Minibinder substitutions against a RidA family protein

An isoleucine near the end of a helix offers a greasy foothold on this RidA family protein, among mostly polar helix and loop residues. A 69-residue minibinder starts out lying across it. Every structure and every effect on binding here is a model's prediction, presumably a fair guess but never a measurement.

Target: MEFIHTNHSKFSSGHYCPAIIHDGIAYISGQLPINYDLKEKFPKGSLKDQVKQALSNLEAVLIQCGSSRKSVLKTTVYVSDIDGWEEVNQTYAEFFGEHKPARTIVPTAGLHFNSLIEIDAVAAVESEENKG

Starting binder: GVIVYRGAGLVVRRFADGISVEPLPEDLRPNDPAEFYSEFWPNATPAERREFRRRAAAVYERLEAEAAQ

Predicted starting complex, target first:
Amino acid sequence: MEFIHTNHSKFSSGHYCPAIIHDGIAYISGQLPINYDLKEKFPKGSLKDQVKQALSNLEAVLIQCGSSRKSVLKTTVYVSDIDGWEEVNQTYAEFFGEHKPARTIVPTAGLHFNSLIEIDAVAAVESEENKG
Amino acid sequence: GVIVYRGAGLVVRRFADGISVEPLPEDLRPNDPAEFYSEFWPNATPAERREFRRRAAAVYERLEAEAAQ
Repeated sequence: MEFIHTNHSKFSSGHYCPAIIHDGIAYISGQLPINYDLKEKFPKGSLKDQVKQALSNLEAVLIQCGSSRKSVLKTTVYVSDIDGWEEVNQTYAEFFGEHKPARTIVPTAGLHFNSLIEIDAVAAVESEENKG
Repeated sequence: GVIVYRGAGLVVRRFADGISVEPLPEDLRPNDPAEFYSEFWPNATPAERREFRRRAAAVYERLEAEAAQ
């Protein structure tokens, strides 16, 4: 069992880690649309901006897991307003391209720090290949 | 070396024979994350990607240890 780290720990003392790898599978914590480099807890910008930021945070974790967006098996997408789903889906689809992970959409009453979206994932750790 | 990314707590520089990955200085403004994923990461060689993951992990462990005082 391997514990994965990213830069988010500066802003969180919660009882979780960014991801755990076991048996070649990465279990990835929910990604809020926080830009950890700006030292601001409350996300800014439009729904599209927040989806982009959450997916960027997810990709940073994927990279540290030895995975990639093409190896994501399952996502859970939490939305604060289900009526925004089509806008979320557009940015989500741009990120994954031709890869279509299994997906659940969950409307919520609210998300931490007034976030509009949160995304978790389960991903396969990629085998050593000619990439490295 | 030329800075190819500033973000996710890191500064990445490219050299002729590799990359460096260091903690992002407090006074250096980060890039848009899209620049990393459109400019550096997709175009990085397998060796550069492996080096990035290894060095970034070391930086993140150091930062976490400093935060846990």

At the start, binder Y37, W41, F52 and R53 surround that isoleucine, target I63. Binder Y60 rests on target H5, T6, N7 and Q64, while the backbone of binder A8 and G9 hydrogen bonds to target D37. Each round makes substitutions in the template, the best binder so far, and is judged against it.

Round 1 makes G7L, A56F and E64K, and predicted affinity is lower. Binder G7 and A56 only graze target D37 and Q64, and binder E64 rests on target H5. The variant cannot be placed reliably. Bulk at two small positions may crowd the interface, but the charge reversal could matter too.

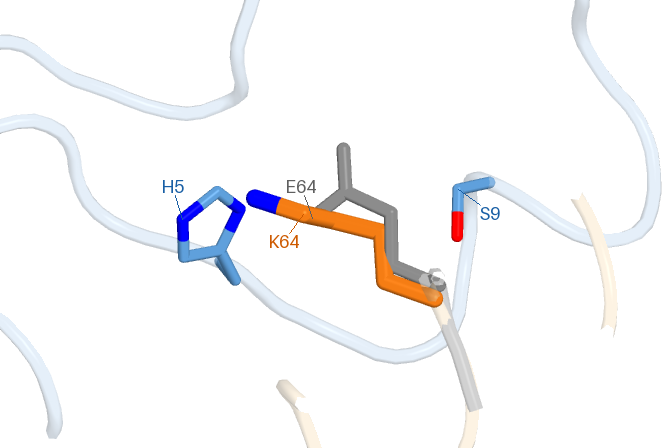
E64K near target H5 and S9, overlaid on the template pose, with the old side chain gray, the new one orange and target residues blue. Here and below, any dashes link polar atoms that lie close in one sampled model; the text counts only contacts that most of the models share.

Round 2, with G7K, Y37K, P46E and Y60H, is inferior by the score. Binder Y37 normally hydrogen bonds to the backbone of target S56 and A60 and leans on target I63. Both it and binder Y60 are replaced, and no dependable pose emerges. Losing their broad rings is a plausible cause, though untested separately here.

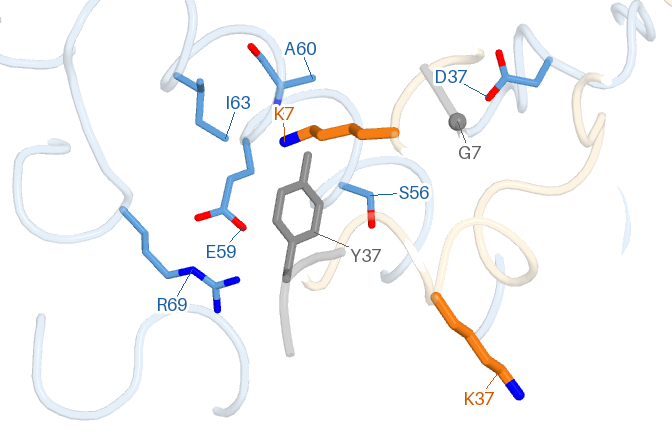
Y37K and G7K on the template pose, near target D37, S56, A60 and I63.

Round 3 combines P46M, A57G, E61D and L63D, leaving predicted affinity about the same. Binder M46 now lies against target K131, binder D61 hydrogen bonds to target H5, and binder D63 meets target K10. Binder G57 loses the alanine's backbone hydrogen bond to target Q64. Gains and losses may cancel, and the template stays.

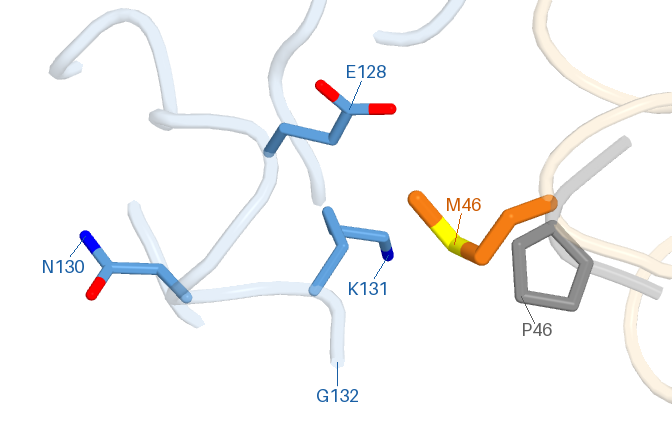
P46M beside target E128, K131 and G132.

With A8M, P46Y and Y60L in round 4, predicted affinity drops. Binder A8 had backbone hydrogen bonds to target N7 and D37, and the variant's position is now uncertain. Leucine keeps a hydrophobic side chain at binder position 60 but lacks the flat ring and hydroxyl, which may matter against a polar loop.

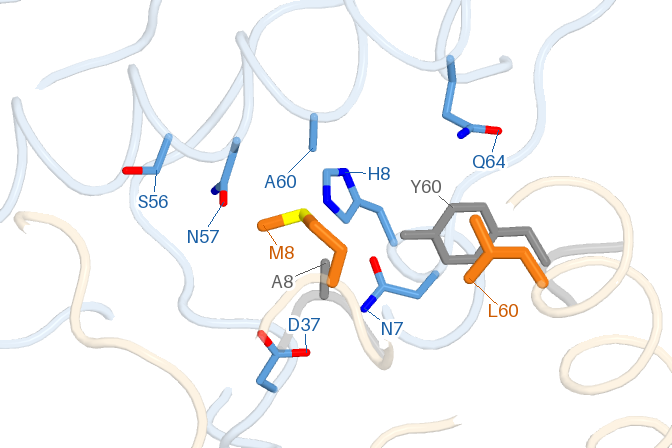
Y60L and A8M with target N7, D37 and Q64.

Round 5 brings A8Y, W41F, A47E and R50A, and the result is inferior by the score. In the template, binder W41 covers target I63 and binder R50 hydrogen bonds to the backbone of target G132. Both shrink while the loop alanine grows. With no trustworthy pose, these effects cannot be separated.

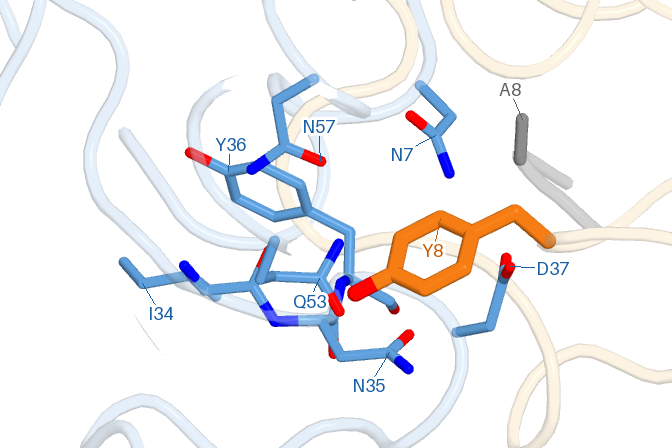
A8Y on the template pose, near target N7 and D37.

R53H stands alone in round 6 and lowers predicted affinity. Binder R53 stretches over target I63 and G66, and with histidine the model finds no settled placement. The shorter, mostly neutral side chain probably cannot replace arginine's reach or charge.

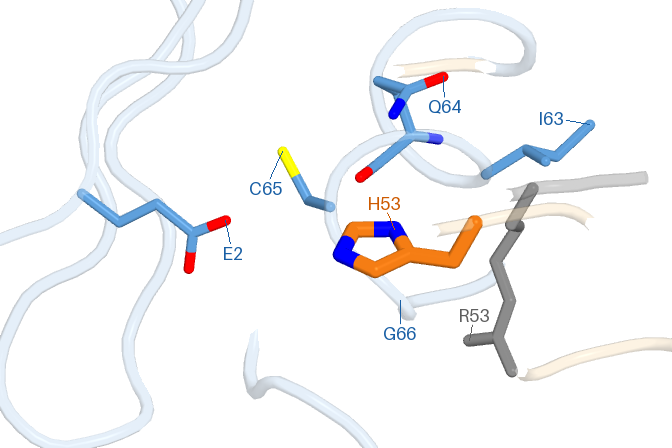
R53H with target E2, I63, Q64 and G66.

Round 7 tests L63I, which is level with the template by the score. The binder leucine has no consistent partner, whereas the isoleucine touches target N7 and K10. Binder R53 also trades target I63 for Q64. Together with round 3, this suggests a tolerant edge position. The substitution is not kept.

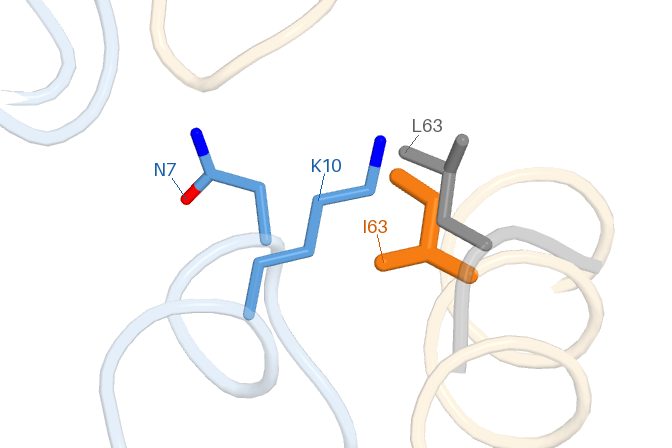
L63I beside target N7 and K10.

For R53E, E61L and E64A in round 8, predicted affinity is lower. The arginine over target I63 and G66 becomes an acid, two binder glutamates near target H5 become nonpolar, and the pose is unresolved. R53E is a likely contributor, given round 6.

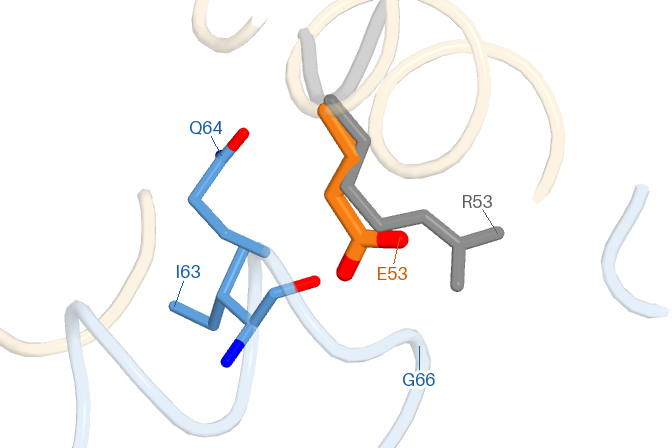
R53E on the template pose, with target I63, Q64 and G66.

Round 9 makes A8G, F36L, Y37K and R53K and comes out inferior by the score. Three of these binder positions, 36, 37 and 53, touch target I63 in the template, the first only lightly. No reliable complex forms in the model. Lysine retains arginine's charge, but the accompanying changes prevent a verdict on whether charge suffices.

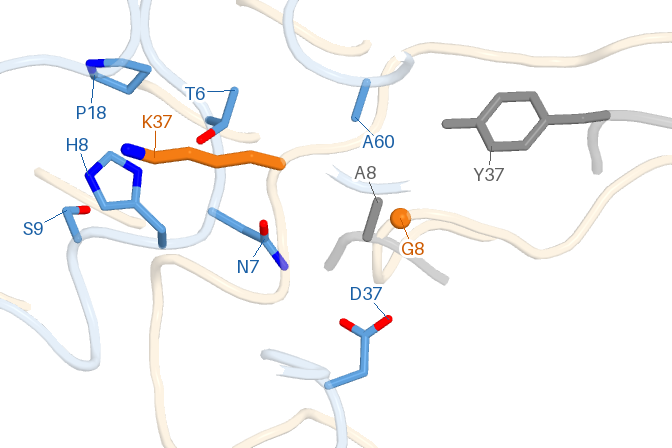
Y37K and A8G on the template pose, near target N7, D37 and A60.

In round 10, R29E, P42D and E64N give higher predicted affinity. Where binder E64 simply rested on target H5, N64 hydrogen bonds to target S9 and the backbone of target T6. A short amide that both donates and accepts hydrogen bonds plausibly suits this loop. Binder E29 and D42 have no regular partners. The pose also shifts: binder P33 reaches target Q53, binder F36 reaches target K52 and F95, and binder Y37 leaves target S56 and E59. Credit belongs to the set, and all three enter the template.

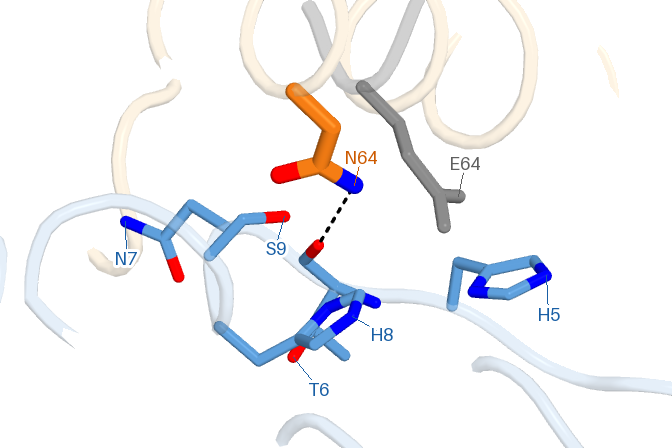
E64N against the target loop from H5 to S9.

Round 11 introduces E26R, R49Y, L63T and A67S, and predicted affinity falls. Binder R49 had hydrogen bonded to the backbone of target K131, and binder A67 sat against target S9, while the other two made only glancing contacts. The variant has no clear pose. Losing the arginine may matter, but it is not isolated.

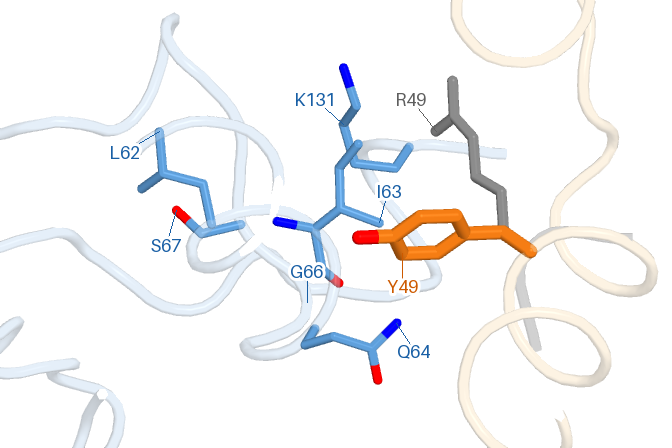
R49Y on the template pose, near target G66, S67 and K131.

P33S, in round 12, is inferior by the score. Serine only brushes target Q53, where the proline ring fitted against it. Farther off, binder R49 loses its hydrogen bond to target K131 and binder R50 its contact with target E128. In this template, proline may help seat the first helix.

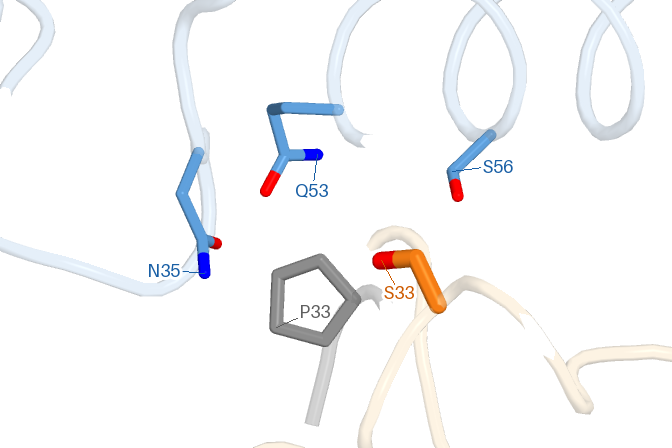
P33S with target N35, Q53 and S56.

Round 13 makes Y60K, and predicted affinity is far lower. The binder tyrosine spans target H5, T6, N7 and Q64, and this one change leaves the complex without a credible pose. A flexible, charged chain seems a poor replacement for the broad ring, consistent with the earlier variants carrying histidine or leucine here.

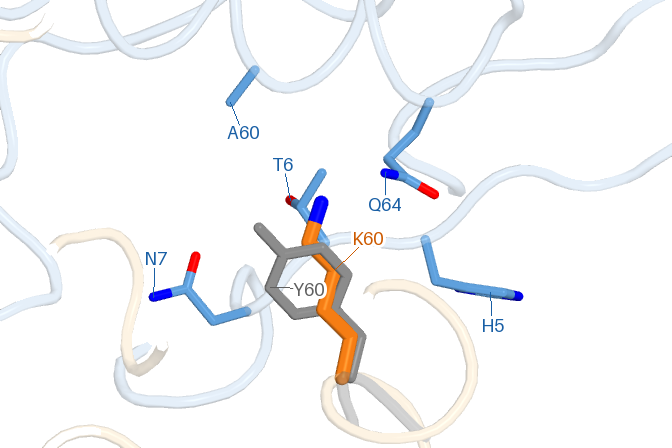
Y60K on the template pose, with target H5, T6, N7 and Q64.

Round 14 tries P30V and yields lower predicted affinity. Valine touches target D37 just as proline does, but three other contacts disappear: binder P33 with target Q53, binder R49 with the target K131 backbone, and binder N64's packing against target S9. The cost may arise indirectly, through the shape of the binder loop.

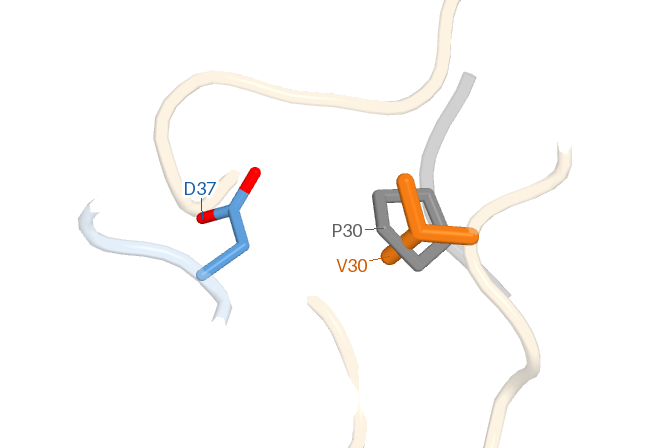
P30V beside target D37.

Round 15 combines V2E, Y5A, P33S and F36Q, and is far superior by the score. Binder positions 2 and 5 have no lasting target contact before or after. Binder Q36 gives up the phenylalanine's contacts with target K52, L55 and F95, and binder S33 only skims target S56. Meanwhile binder A34 settles against target S56 and E59, its backbone hydrogen bonding to target R69. Binder Y37 loses target R69, and binder R49 its bond to target K131. Removing the bulky ring may let the first helix reseat, though no single substitution can be credited. All four join the template, including P33S, which was unfavorable alone.

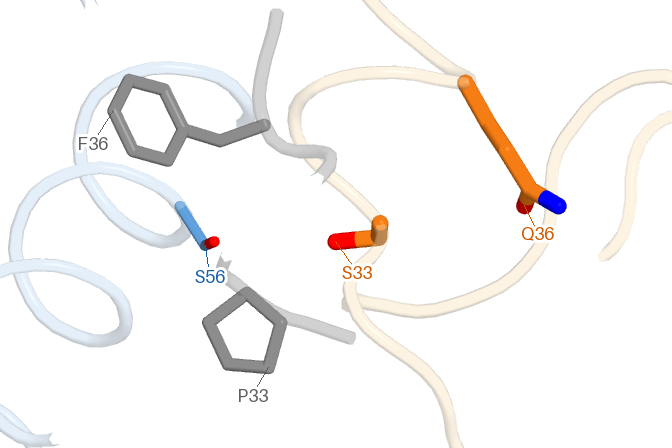
F36Q and P33S near target S56, with the previous binder overlaid on the new pose.

Round 16 repeats P30V, and this time predicted affinity is higher. Valine has less contact with target D37 than proline had, so the contacts do not explain the gain. Perhaps the loop prefers a different shape with the new neighboring helix. The template takes V30.

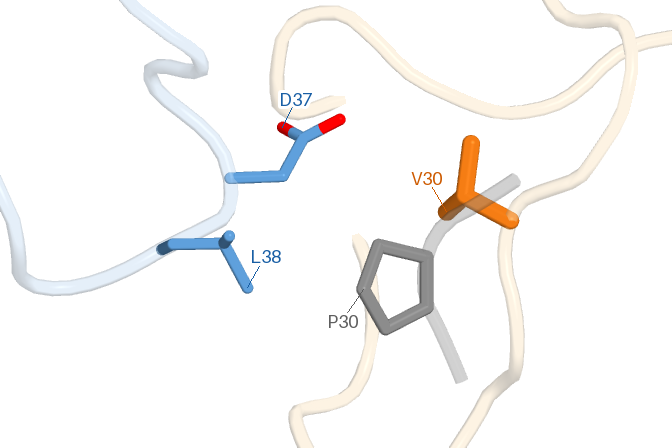
P30V with target D37 and L38.

Round 17 makes N31Q, A34V, E35R and N64E, a set far inferior by the score. It enlarges the alanine against target S56 and E59, reverses the charge of binder E35, which forms a salt bridge with target R69, and removes the amide bonded to target T6 and S9. The model cannot place the variant with confidence, and any of those three changes could contribute.

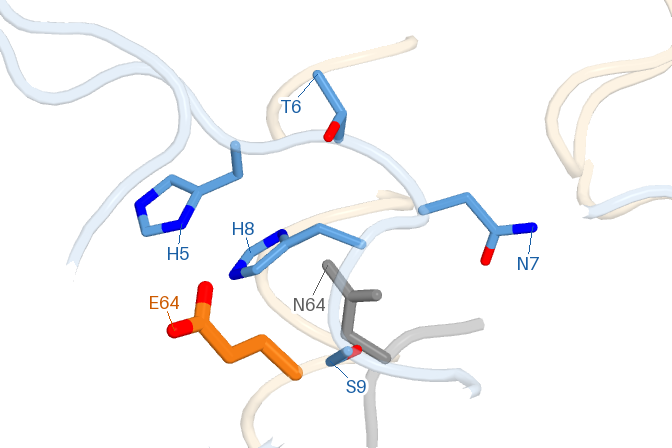
N64E against the target loop from H5 to S9.

The best design is the round 16 template, carrying V2E, Y5A, R29E, P30V, P33S, F36Q, P42D and E64N. Its predicted affinity is far higher than at the start, and its interface is modelled with confidence.

Final binder: GEIVARGAGLVVRRFADGISVEPLPEDLEVNDSAEQYSEFWDNATPAERREFRRRAAAVYERLNAEAAQ

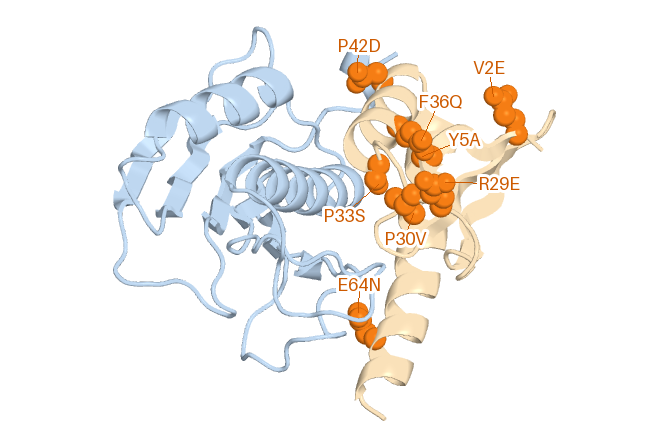
The final complex, with the target pale blue, the binder pale orange and side chains that differ from the start as orange spheres.

The predictions favor aromatic cover for target I63, supplied by binder W41 and F52, with a long arginine alongside. That residue, binder R53, lies on target Q64 and G66 and forms a salt bridge with target E2. Target H5 to N7 takes a tyrosine at binder position 60, and target T6 and S9 pair with a short amide at 64. Single substitutions support R53 and Y60 directly, while the other preferences rest on contacts and grouped changes.

Around this center, the modelled interface pairs opposite charges: binder E35 and D42 with target R69 and K70, and binder R49 and R50 with target E126 and E128. Small residues fit where the binder backbone approaches the target, with A8 and G9 at target D37 and A34 at target S56 and E59. The predictions argue against shortening R53 or replacing the Y60 ring and, less firmly, against crowding the small positions or reversing the paired charges. Added edge contacts alone bring no predicted gain, and substitutions around binder positions 30 to 36 need judging together, since their effects depend on the rest of the sequence.